# Side-chain swaps in a minibinder against PTS cellobiose transporter subunit IIA

The target was bacterial PTS cellobiose transporter subunit IIA.

Target sequence: MDIDQAACTIIANAGDSKADSFSAISEAAEGRFKEASAFLTSSTEKLLKAHEVHTQLLVQEANAEELAMKFILVHASNHLAVSEISREFAEVIVNLYKEVKKQ

Starting binder sequence: SEAEELLEAAKEAARRAIERLRSSDGSRESVVKVIVFILREFYKLMSEAEKAGFSDEQITRLALRFLRFLKEELNQ

Here is the predicted structure of the unmutated complex.
Amino acid sequence: MDIDQAACTIIANAGDSKADSFSAISEAAEGRFKEASAFLTSSTEKLLKAHEVHTQLLVQEANAEELAMKFILVHASNHLAVSEISREFAEVIVNLYKEVKKQ
Amino acid sequence: SEAEELLEAAKEAARRAIERLRSSDGSRESVVKVIVFILREFYKLMSEAEKAGFSDEQITRLALRFLRFLKEELNQ
Repeated sequence: MDIDQAACTIIANAGDSKADSFSAISEAAEGRFKEASAFLTSSTEKLLKAHEVHTQLLVQEANAEELAMKFILVHASNHLAVSEISREFAEVIVNLYKEVKKQ
Repeated sequence: SEAEELLEAAKEAARRAIERLRSSDGSRESVVKVIVFILREFYKLMSEAEKAGFSDEQITRLALRFLRFLKEELNQ
């Protein structure tokens, strides 16, 4: 697979996931919990796609000696980690808003 | 271990914040105060782990463990 294209795909999907996570927070703040949940689901779908491509890159990286490939992989991995943390944090924030509505 | 001690301190602080939210007037201001407090505990945990020499992977896993604890606490 083209390494540059794969890394761009990971970064784009991780970025879209992070945007969905922030949209979920915004919807929950307005009390629109069904919409918030839909954004969290969309965020997860983007992360799954990014993780699939990332796994393929890890297999390909194991067979490579190029330093540039390792930098691209590290960069993509950092975006993915940030987006995963953002998604989990967004769910916590959504749940905090729901806790208020339970009263 | 140092990692477990950092995590347990963050968990206890967050648990108390959630208890205060549950006994509060349920206002938007009360939720925002809890969100801000939890954000501060989250970044404190990551900063202390970094100062303790944890790798980025170890710090990420510690952060995720903290967030998963919060999800479970709030899902009661």

All structures and effects on binding were computed, and none was tested by experiment.

## The binder's loop and its second and third helices

The first mutant combined the binder swaps S24L, R28I and I35Y, and ranked lower than the starting design, which served as the baseline. It made the loop and the start of helix 2 more hydrophobic and added a ring further along that helix. Neither design could be placed reliably on the target, so contacts offered no explanation.

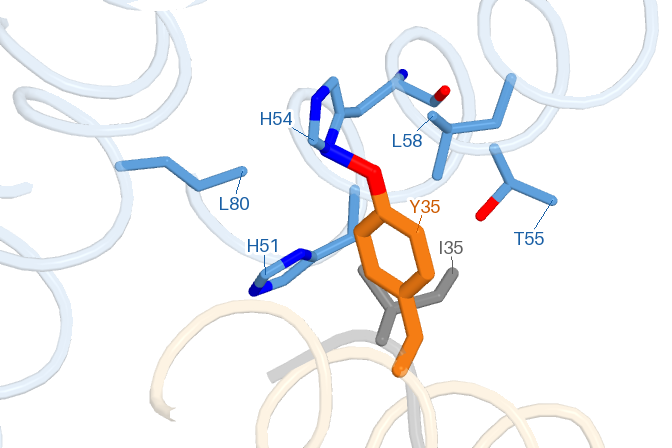
I35Y near target His51, His54, Thr55, Leu58 and Leu80, with the old binder overlaid on the new pose (old side chain gray, new one orange, target residues blue). Throughout, dashed lines are the polar contacts of just the one model drawn; only those that persist from model to model count as bonds in the text.

L67E, R68M and L70F together were predicted to be harmful. In helix 3, one leucine became an acid, another became aromatic, and a positive charge disappeared. The binder's placement stayed uncertain, as did the cause of the loss.

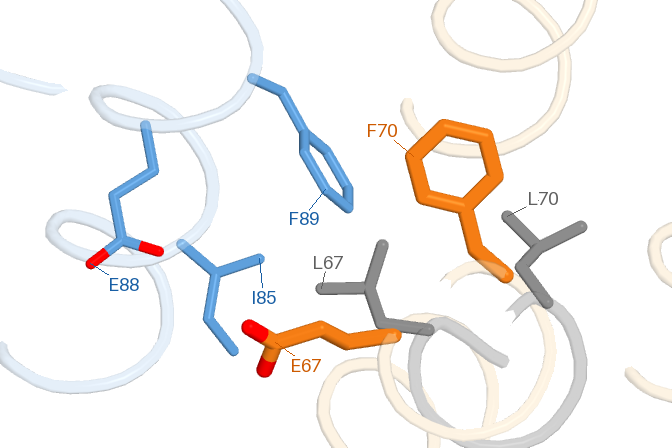
L67E and L70F near target Ile85, Glu88 and Phe89, with the old binder overlaid on the new pose.

L39H with L74Y was also a predicted loss. Leucines in helices 2 and 3 gave way to more polar rings, again without a dependable model of the complex.

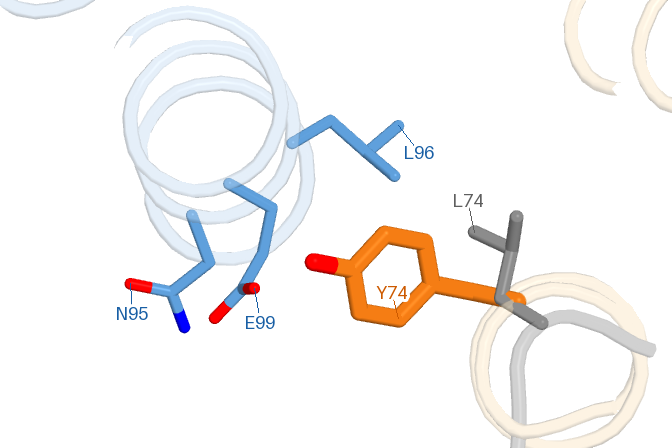
L74Y near target Asn95, Leu96 and Glu99, with the old binder overlaid on the new pose.

D25A, G26E and R68M ranked about level with the baseline and were not kept. This mutant did settle into a defined position: loop Glu26 lay against target Val100, Met68 in helix 3 grazed target Glu88, and the binder's Ala25 made no lasting contact.

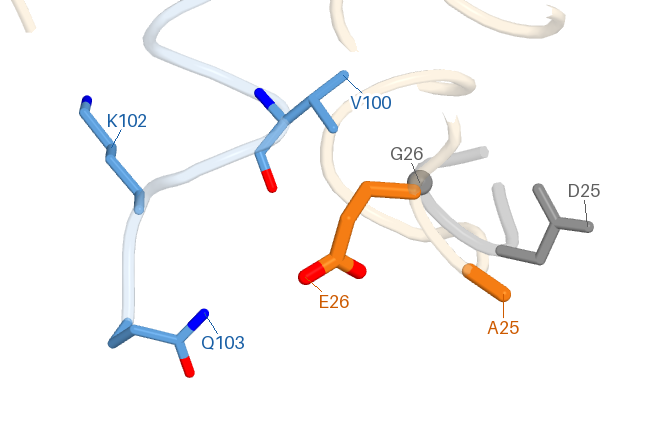
G26E and D25A with target Val100, Lys102 and Gln103.

For R28Y, I38V and L74F, the predicted effect was negative, and the starting design remained the baseline. Helices 2 and 3 each gained a ring, while position 38 lost one carbon. Without a reliable placement, the loss could not be traced to a contact.

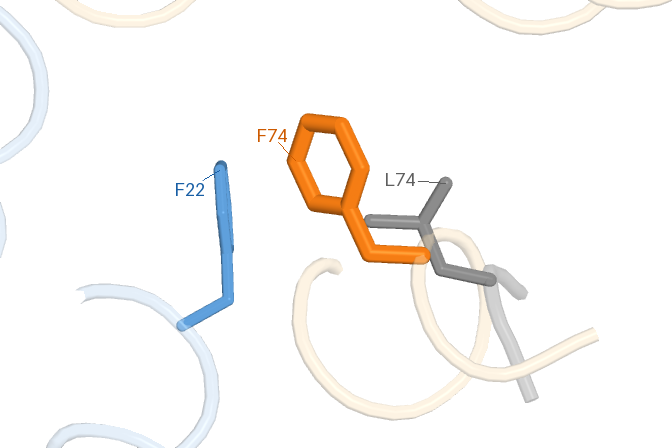
L74F near target Phe22, with the old binder overlaid on the new pose.

F42L alone was predicted to boost binding and became the new baseline. The binder now had a defined position, yet its Leu42, in helix 2, made no consistent contact with the target. The smaller side chain may have let the binder's helices fit together better, but direct contacts did not explain the gain.

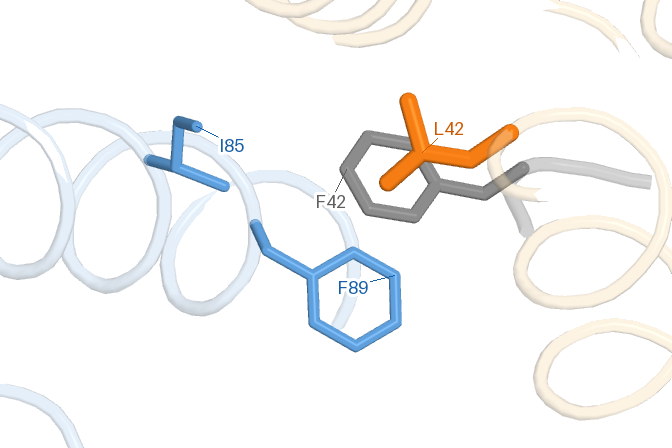
F42L with target Ile85 and Phe89.

## The target surface from Phe89 to Gln103

R22Q with V34L was predicted to diminish binding. In the baseline, Arg22 in helix 1 lay against target Glu99, formed a salt bridge with it, and made a backbone hydrogen bond to target Gln103. Val34 in helix 2 rested on target Leu96. The mutant could no longer be placed with confidence. Glutamine lacks the charge for a salt bridge, and leucine needs more room than valine, so either swap could have contributed.

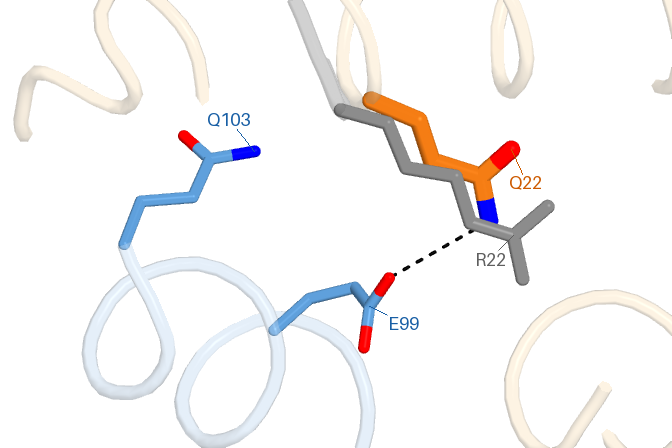
R22Q with target Glu99 and Gln103.

The mutant carrying L39I and L70Q ranked lower. Both positions kept their partners: residue 39 in helix 2 still met target Phe89, and residue 70 in helix 3 still met target Val92. The contacts therefore left the loss unexplained, although a polar amide may have been a poorer neighbor for valine than leucine had been.

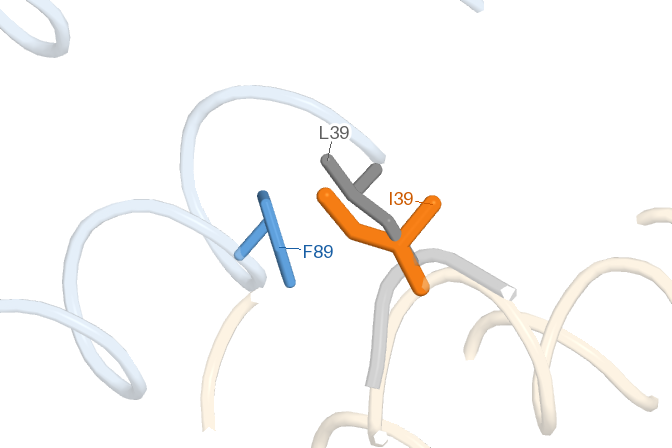
L39I with target Phe89.

L21F, G26F and I35A gave a predicted gain, and all three entered the baseline. In helix 1, Phe21 covered target Leu96, Glu99 and Val100 as leucine had, though without the backbone hydrogen bond to target Gln103. Loop Gly26 had only brushed target Val100 and Gln103, whereas Phe26 lay against both. In helix 2, Ile35 had rested on target Ile93, while Ala35 made only light contact with target Phe89, Ile93 and Leu96.

Other contacts shifted too. Binder Ile38 reached target Phe89, binder Arg68 formed a salt bridge with target Glu88, and binder Lys71 approached the like charge of target Arg87. Binder Arg22 lost its bond to target Gln103, and binder Val31 and Thr60 left target Val100 and Ile85, respectively. Larger rings beside a trimmed helix 2 may have reseated the binder, but no single swap could be credited.

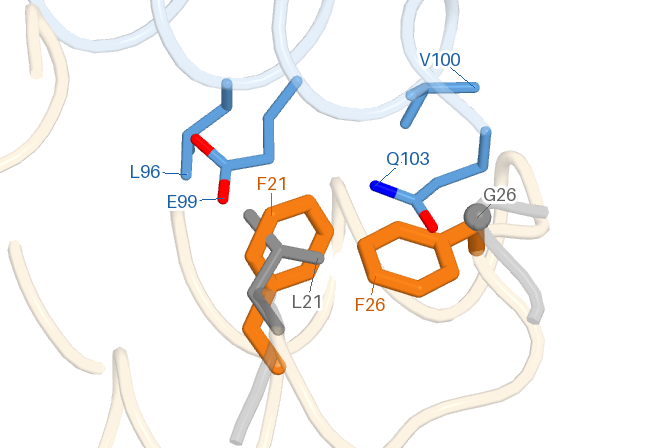
L21F and G26F with target Leu96, Glu99, Val100 and Gln103.

R28K with A35K was predicted to be harmless, and the baseline stayed as it was. Binder Lys28 kept arginine's hydrogen bond to the backbone of target Ala29 but no longer nestled against that residue. Binder Lys35 met target Phe89 and Ile93 more fully than alanine had, presumably through its hydrocarbon stem. That may have offset the salt bridges lost from binder Arg22 and Arg68 to target Glu99 and Glu88.

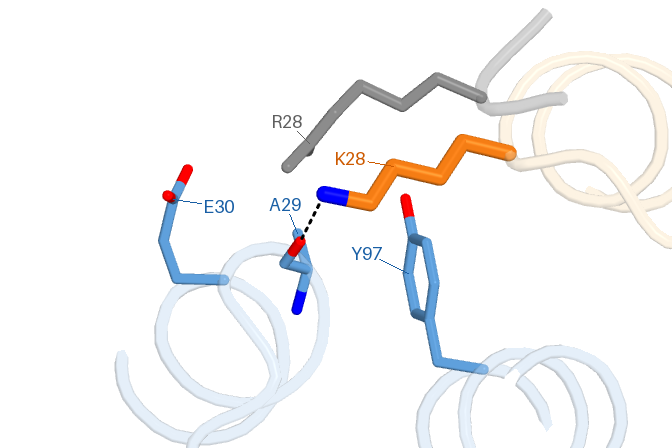
R28K with target Ala29, Glu30 and Tyr97.

## Helix 3 and the target's glutamates

Y43Q with K71L was predicted to be helpful, and both swaps were carried forward. Position 43 in helix 2 had no stable target contact before or after. In helix 3, Lys71 had formed salt bridges with target Glu88 and Glu91 and a backbone hydrogen bond to target Asn95, but it also sat near the positive target Arg87. Leu71 gave up those polar interactions, stayed against target Glu91 and added target Val92. Nonpolar contact and relief from repulsion may have outweighed the salt bridges, although an indirect effect of Y43Q remained possible.

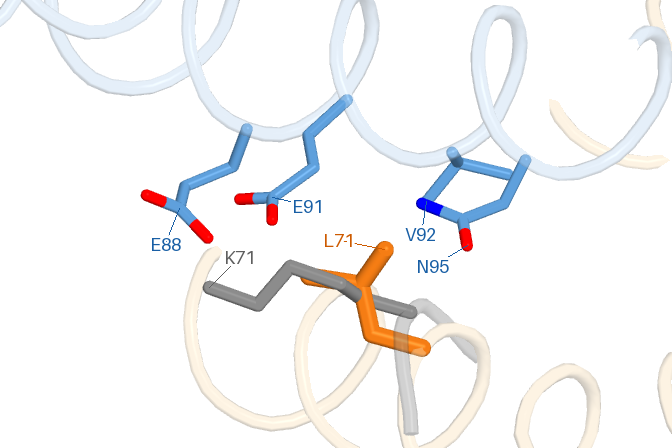
K71L with target Glu88, Glu91, Val92 and Asn95.

The predicted effect of F26A, D56S and R68K was about neutral, and they were not adopted. Loop Ala26 exchanged the ring's contacts with target Val100 and Gln103 for contact with target Lys101, including a hydrogen bond between backbones. In helix 3, Ser56 lost a faint contact with target Asn78, and Lys68 merely grazed target Glu88, where arginine had formed a salt bridge. Binder Ala35 settled onto target Ile93 while binder Phe21 left target Val100. The loop thus seemed to have more than one workable arrangement.

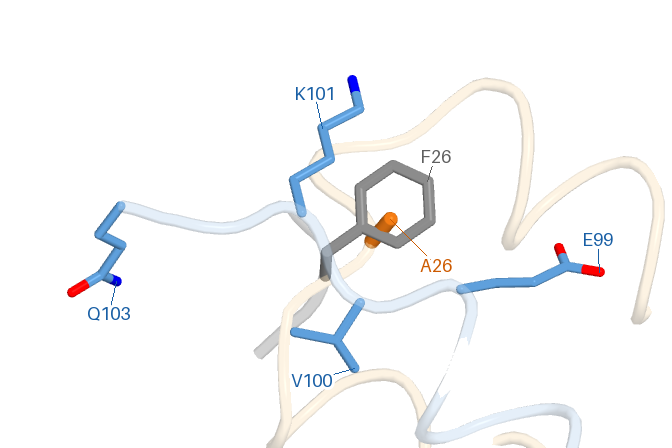
F26A with target Glu99, Val100, Lys101 and Gln103.

A3G, R61A and L71K left the ranking essentially unchanged, so the baseline stood. Binder positions 3 and 61 had no regular partner on the target in either form. The restored Lys71 paired with target Glu91 but lost target Val92. Binder Arg28 gained target Tyr97, binder Phe26 left target Val100, and the salt bridges of binder Arg22 and Arg68 disappeared. Lysine's return at no clear cost in this combination was a reason not to assign the earlier gain to leucine alone.

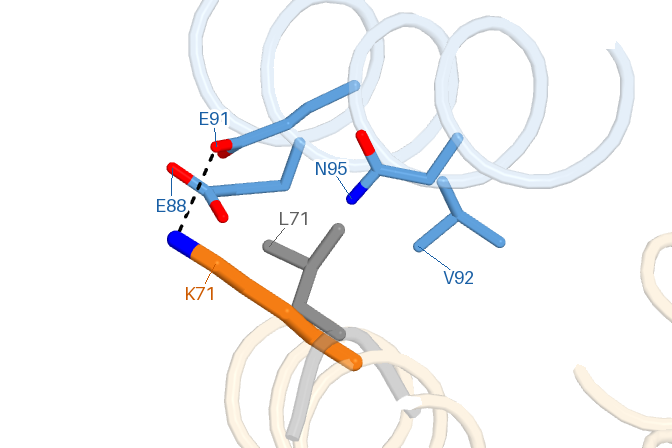
L71K with target Glu88, Glu91, Val92 and Asn95.

## Around target Leu96 and Tyr97

R22H, V31Q and N75Y produced a large predicted loss. In the baseline, binder Arg22 paired with target Glu99, Val31 in helix 2 sat against target Leu96 and Tyr97, and Asn75 in helix 3 skimmed target Asn95. The mutant had no trustworthy placement. Removing the arginine and putting an amide against a hydrophobic patch were both plausible causes, and a role for the added tyrosine could not be excluded.

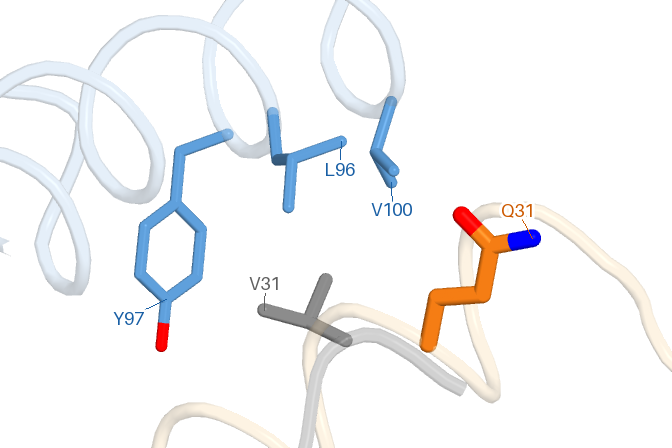
V31Q with target Leu96, Tyr97 and Val100.

The combination of R28M, V31Y and L71Y ranked far lower, and its position on the target was also uncertain. Methionine could not supply arginine's side-chain hydrogen bond to the backbone of target Ala29. The tyrosines replaced smaller side chains that had fitted against target Leu96 and Tyr97, and against target Glu91 and Val92, so crowding was possible. Both mutants that replaced binder Val31 fared very poorly, which suggested a preference for a compact nonpolar residue without isolating it.

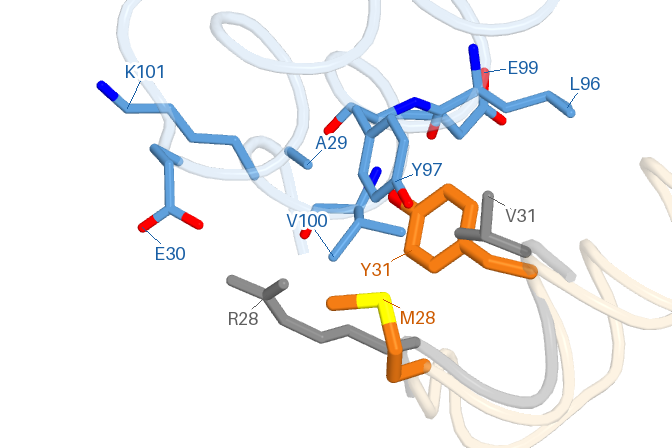
V31Y and R28M near target Ala29, Glu30, Leu96, Tyr97 and Val100, with the mutant overlaid on the earlier design's pose.

R28E by itself was predicted to be harmless, but it did not displace the baseline. Binder Glu28 lost the hydrogen bond to target Ala29 and made only glancing contact with that residue and target Tyr97. Binder Arg68 gained a salt bridge with target Glu91 while nearing target Arg87, and binder Arg22 lost its bridge to target Glu99. Position 28 apparently did not need a positive charge.

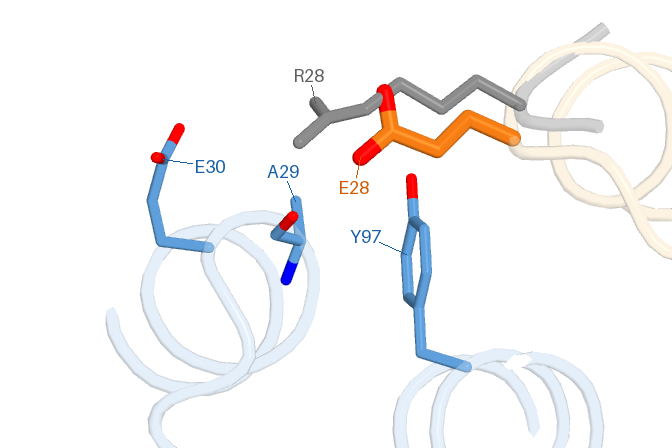
R28E with target Ala29, Glu30 and Tyr97.

F26V with L74W was predicted to diminish binding sharply. Loop Val26 retained target Val100 and Gln103 and added target Glu99. In helix 3, Leu74 had covered target Val92, Asn95 and Leu96. Trp74 kept the latter two, reached target Glu99 and hydrogen bonded to the backbone of target Asn95, but left Val92. Binder Phe21 also lost target Val100. The bulky indole may have disturbed the hydrophobic fit, though the contacts did not readily explain so large a drop.

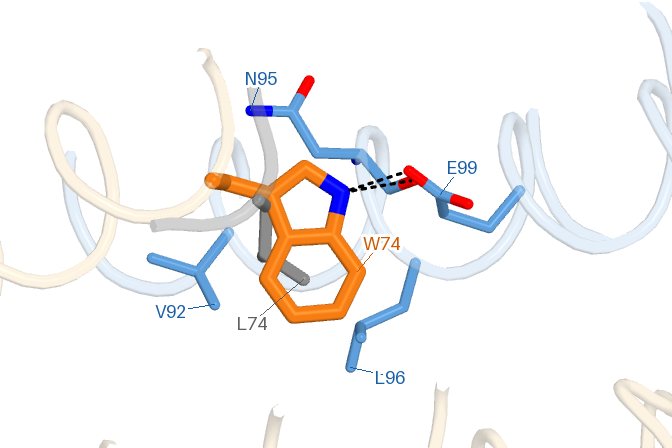
L74W with target Val92, Asn95, Leu96 and Glu99.

## Helix 2 opposite target Phe89 and Tyr97

I38R with L39A was predicted to be very harmful. Binder Ile38 and Leu39 had both pressed against target Phe89, and the mutant could not be positioned reliably. One swap brought a long, charged side chain to a hydrophobic site, and the other removed most of its neighbor. Together they probably left the aromatic ring poorly covered.

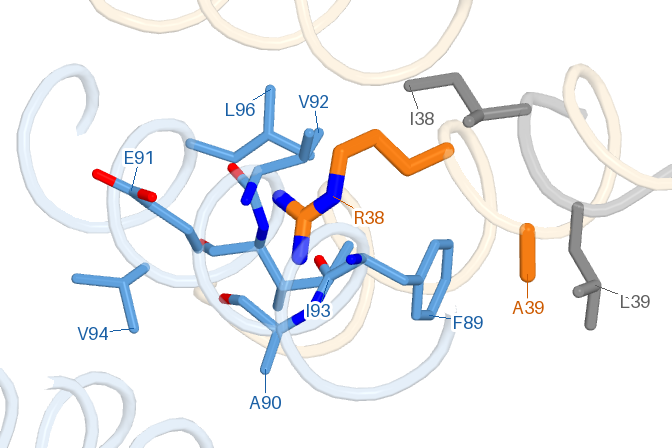
I38R and L39A near target Phe89, Val92, Ile93 and Leu96, with the mutant overlaid on the earlier design's pose.

The mutant with R28E, S30A and L39Q ranked higher and became the baseline. In place of arginine's bond to the backbone of target Ala29, binder Glu28 lay against target Tyr97 and hydrogen bonded to it. Binder position 30 had no persistent target contact as serine or alanine, though alanine generally favors a helix. Binder Gln39 stayed against target Phe89, as leucine had. Since R28E alone had been neutral, the gain presumably required at least one of the other swaps, perhaps in concert with it.

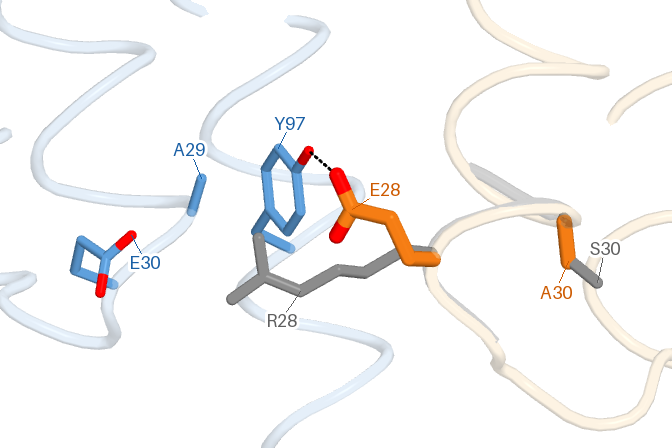
R28E and S30A with target Ala29, Glu30 and Tyr97.

## The interface as a whole

That mutant was the best design overall. It ranked far above the start, had a confidently predicted interface, and carried L21F, G26F, R28E, S30A, I35A, L39Q, F42L, Y43Q and K71L.

Final binder sequence: SEAEELLEAAKEAARRAIERFRSSDFSEEAVVKVAVFIQRELQKLMSEAEKAGFSDEQITRLALRFLRFLLEELNQ

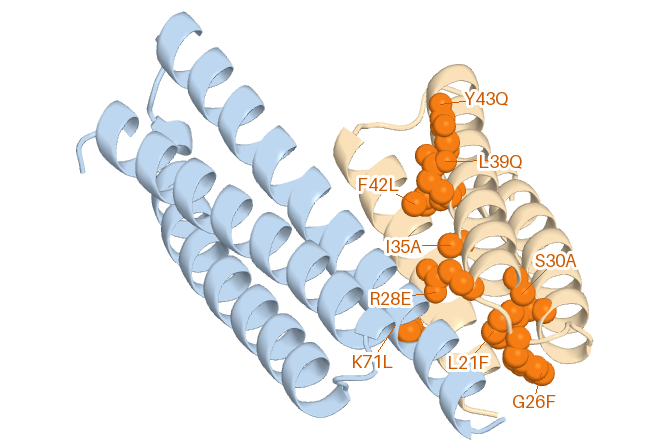
The final complex, with the target pale blue, the binder pale orange and side chains that differ from the start as orange spheres.

The predictions favored a largely nonpolar binder face along the target helix from Ala81 to Val100. At one end, binder Met46, Thr60, Ala63, Leu64 and Leu67 covered the region of target Ala81 and Ile85. In the middle, binder Ile38, Gln39 and Leu67 met target Phe89, while binder Leu70, Leu71 and Leu74 gathered around target Val92. At the other end, compact binder Val31 and Val34 fitted against target Leu96, and binder Phe21 and Phe26 covered target Val100, although the ring at 26 appeared replaceable.

Polar contacts bordered this face: binder Arg22 and Arg68 paired with target Glu99 and Glu88, and binder Glu28 hydrogen bonded to target Tyr97. The salt bridges could be lost with little change in rank. Leucine in place of phenylalanine at binder position 42 was the only swap predicted to help on its own, despite having no steady partner on the target.

The predictions disfavored mutants with a polar or bulky residue at binder position 31, an aromatic ring at 74, a replacement for leucine at 70, or a charge at 38 beside a shortened 39. Each of these warnings came from combined swaps, but together they pointed to keeping moderately sized aliphatic side chains against target Phe89, Val92 and Leu96.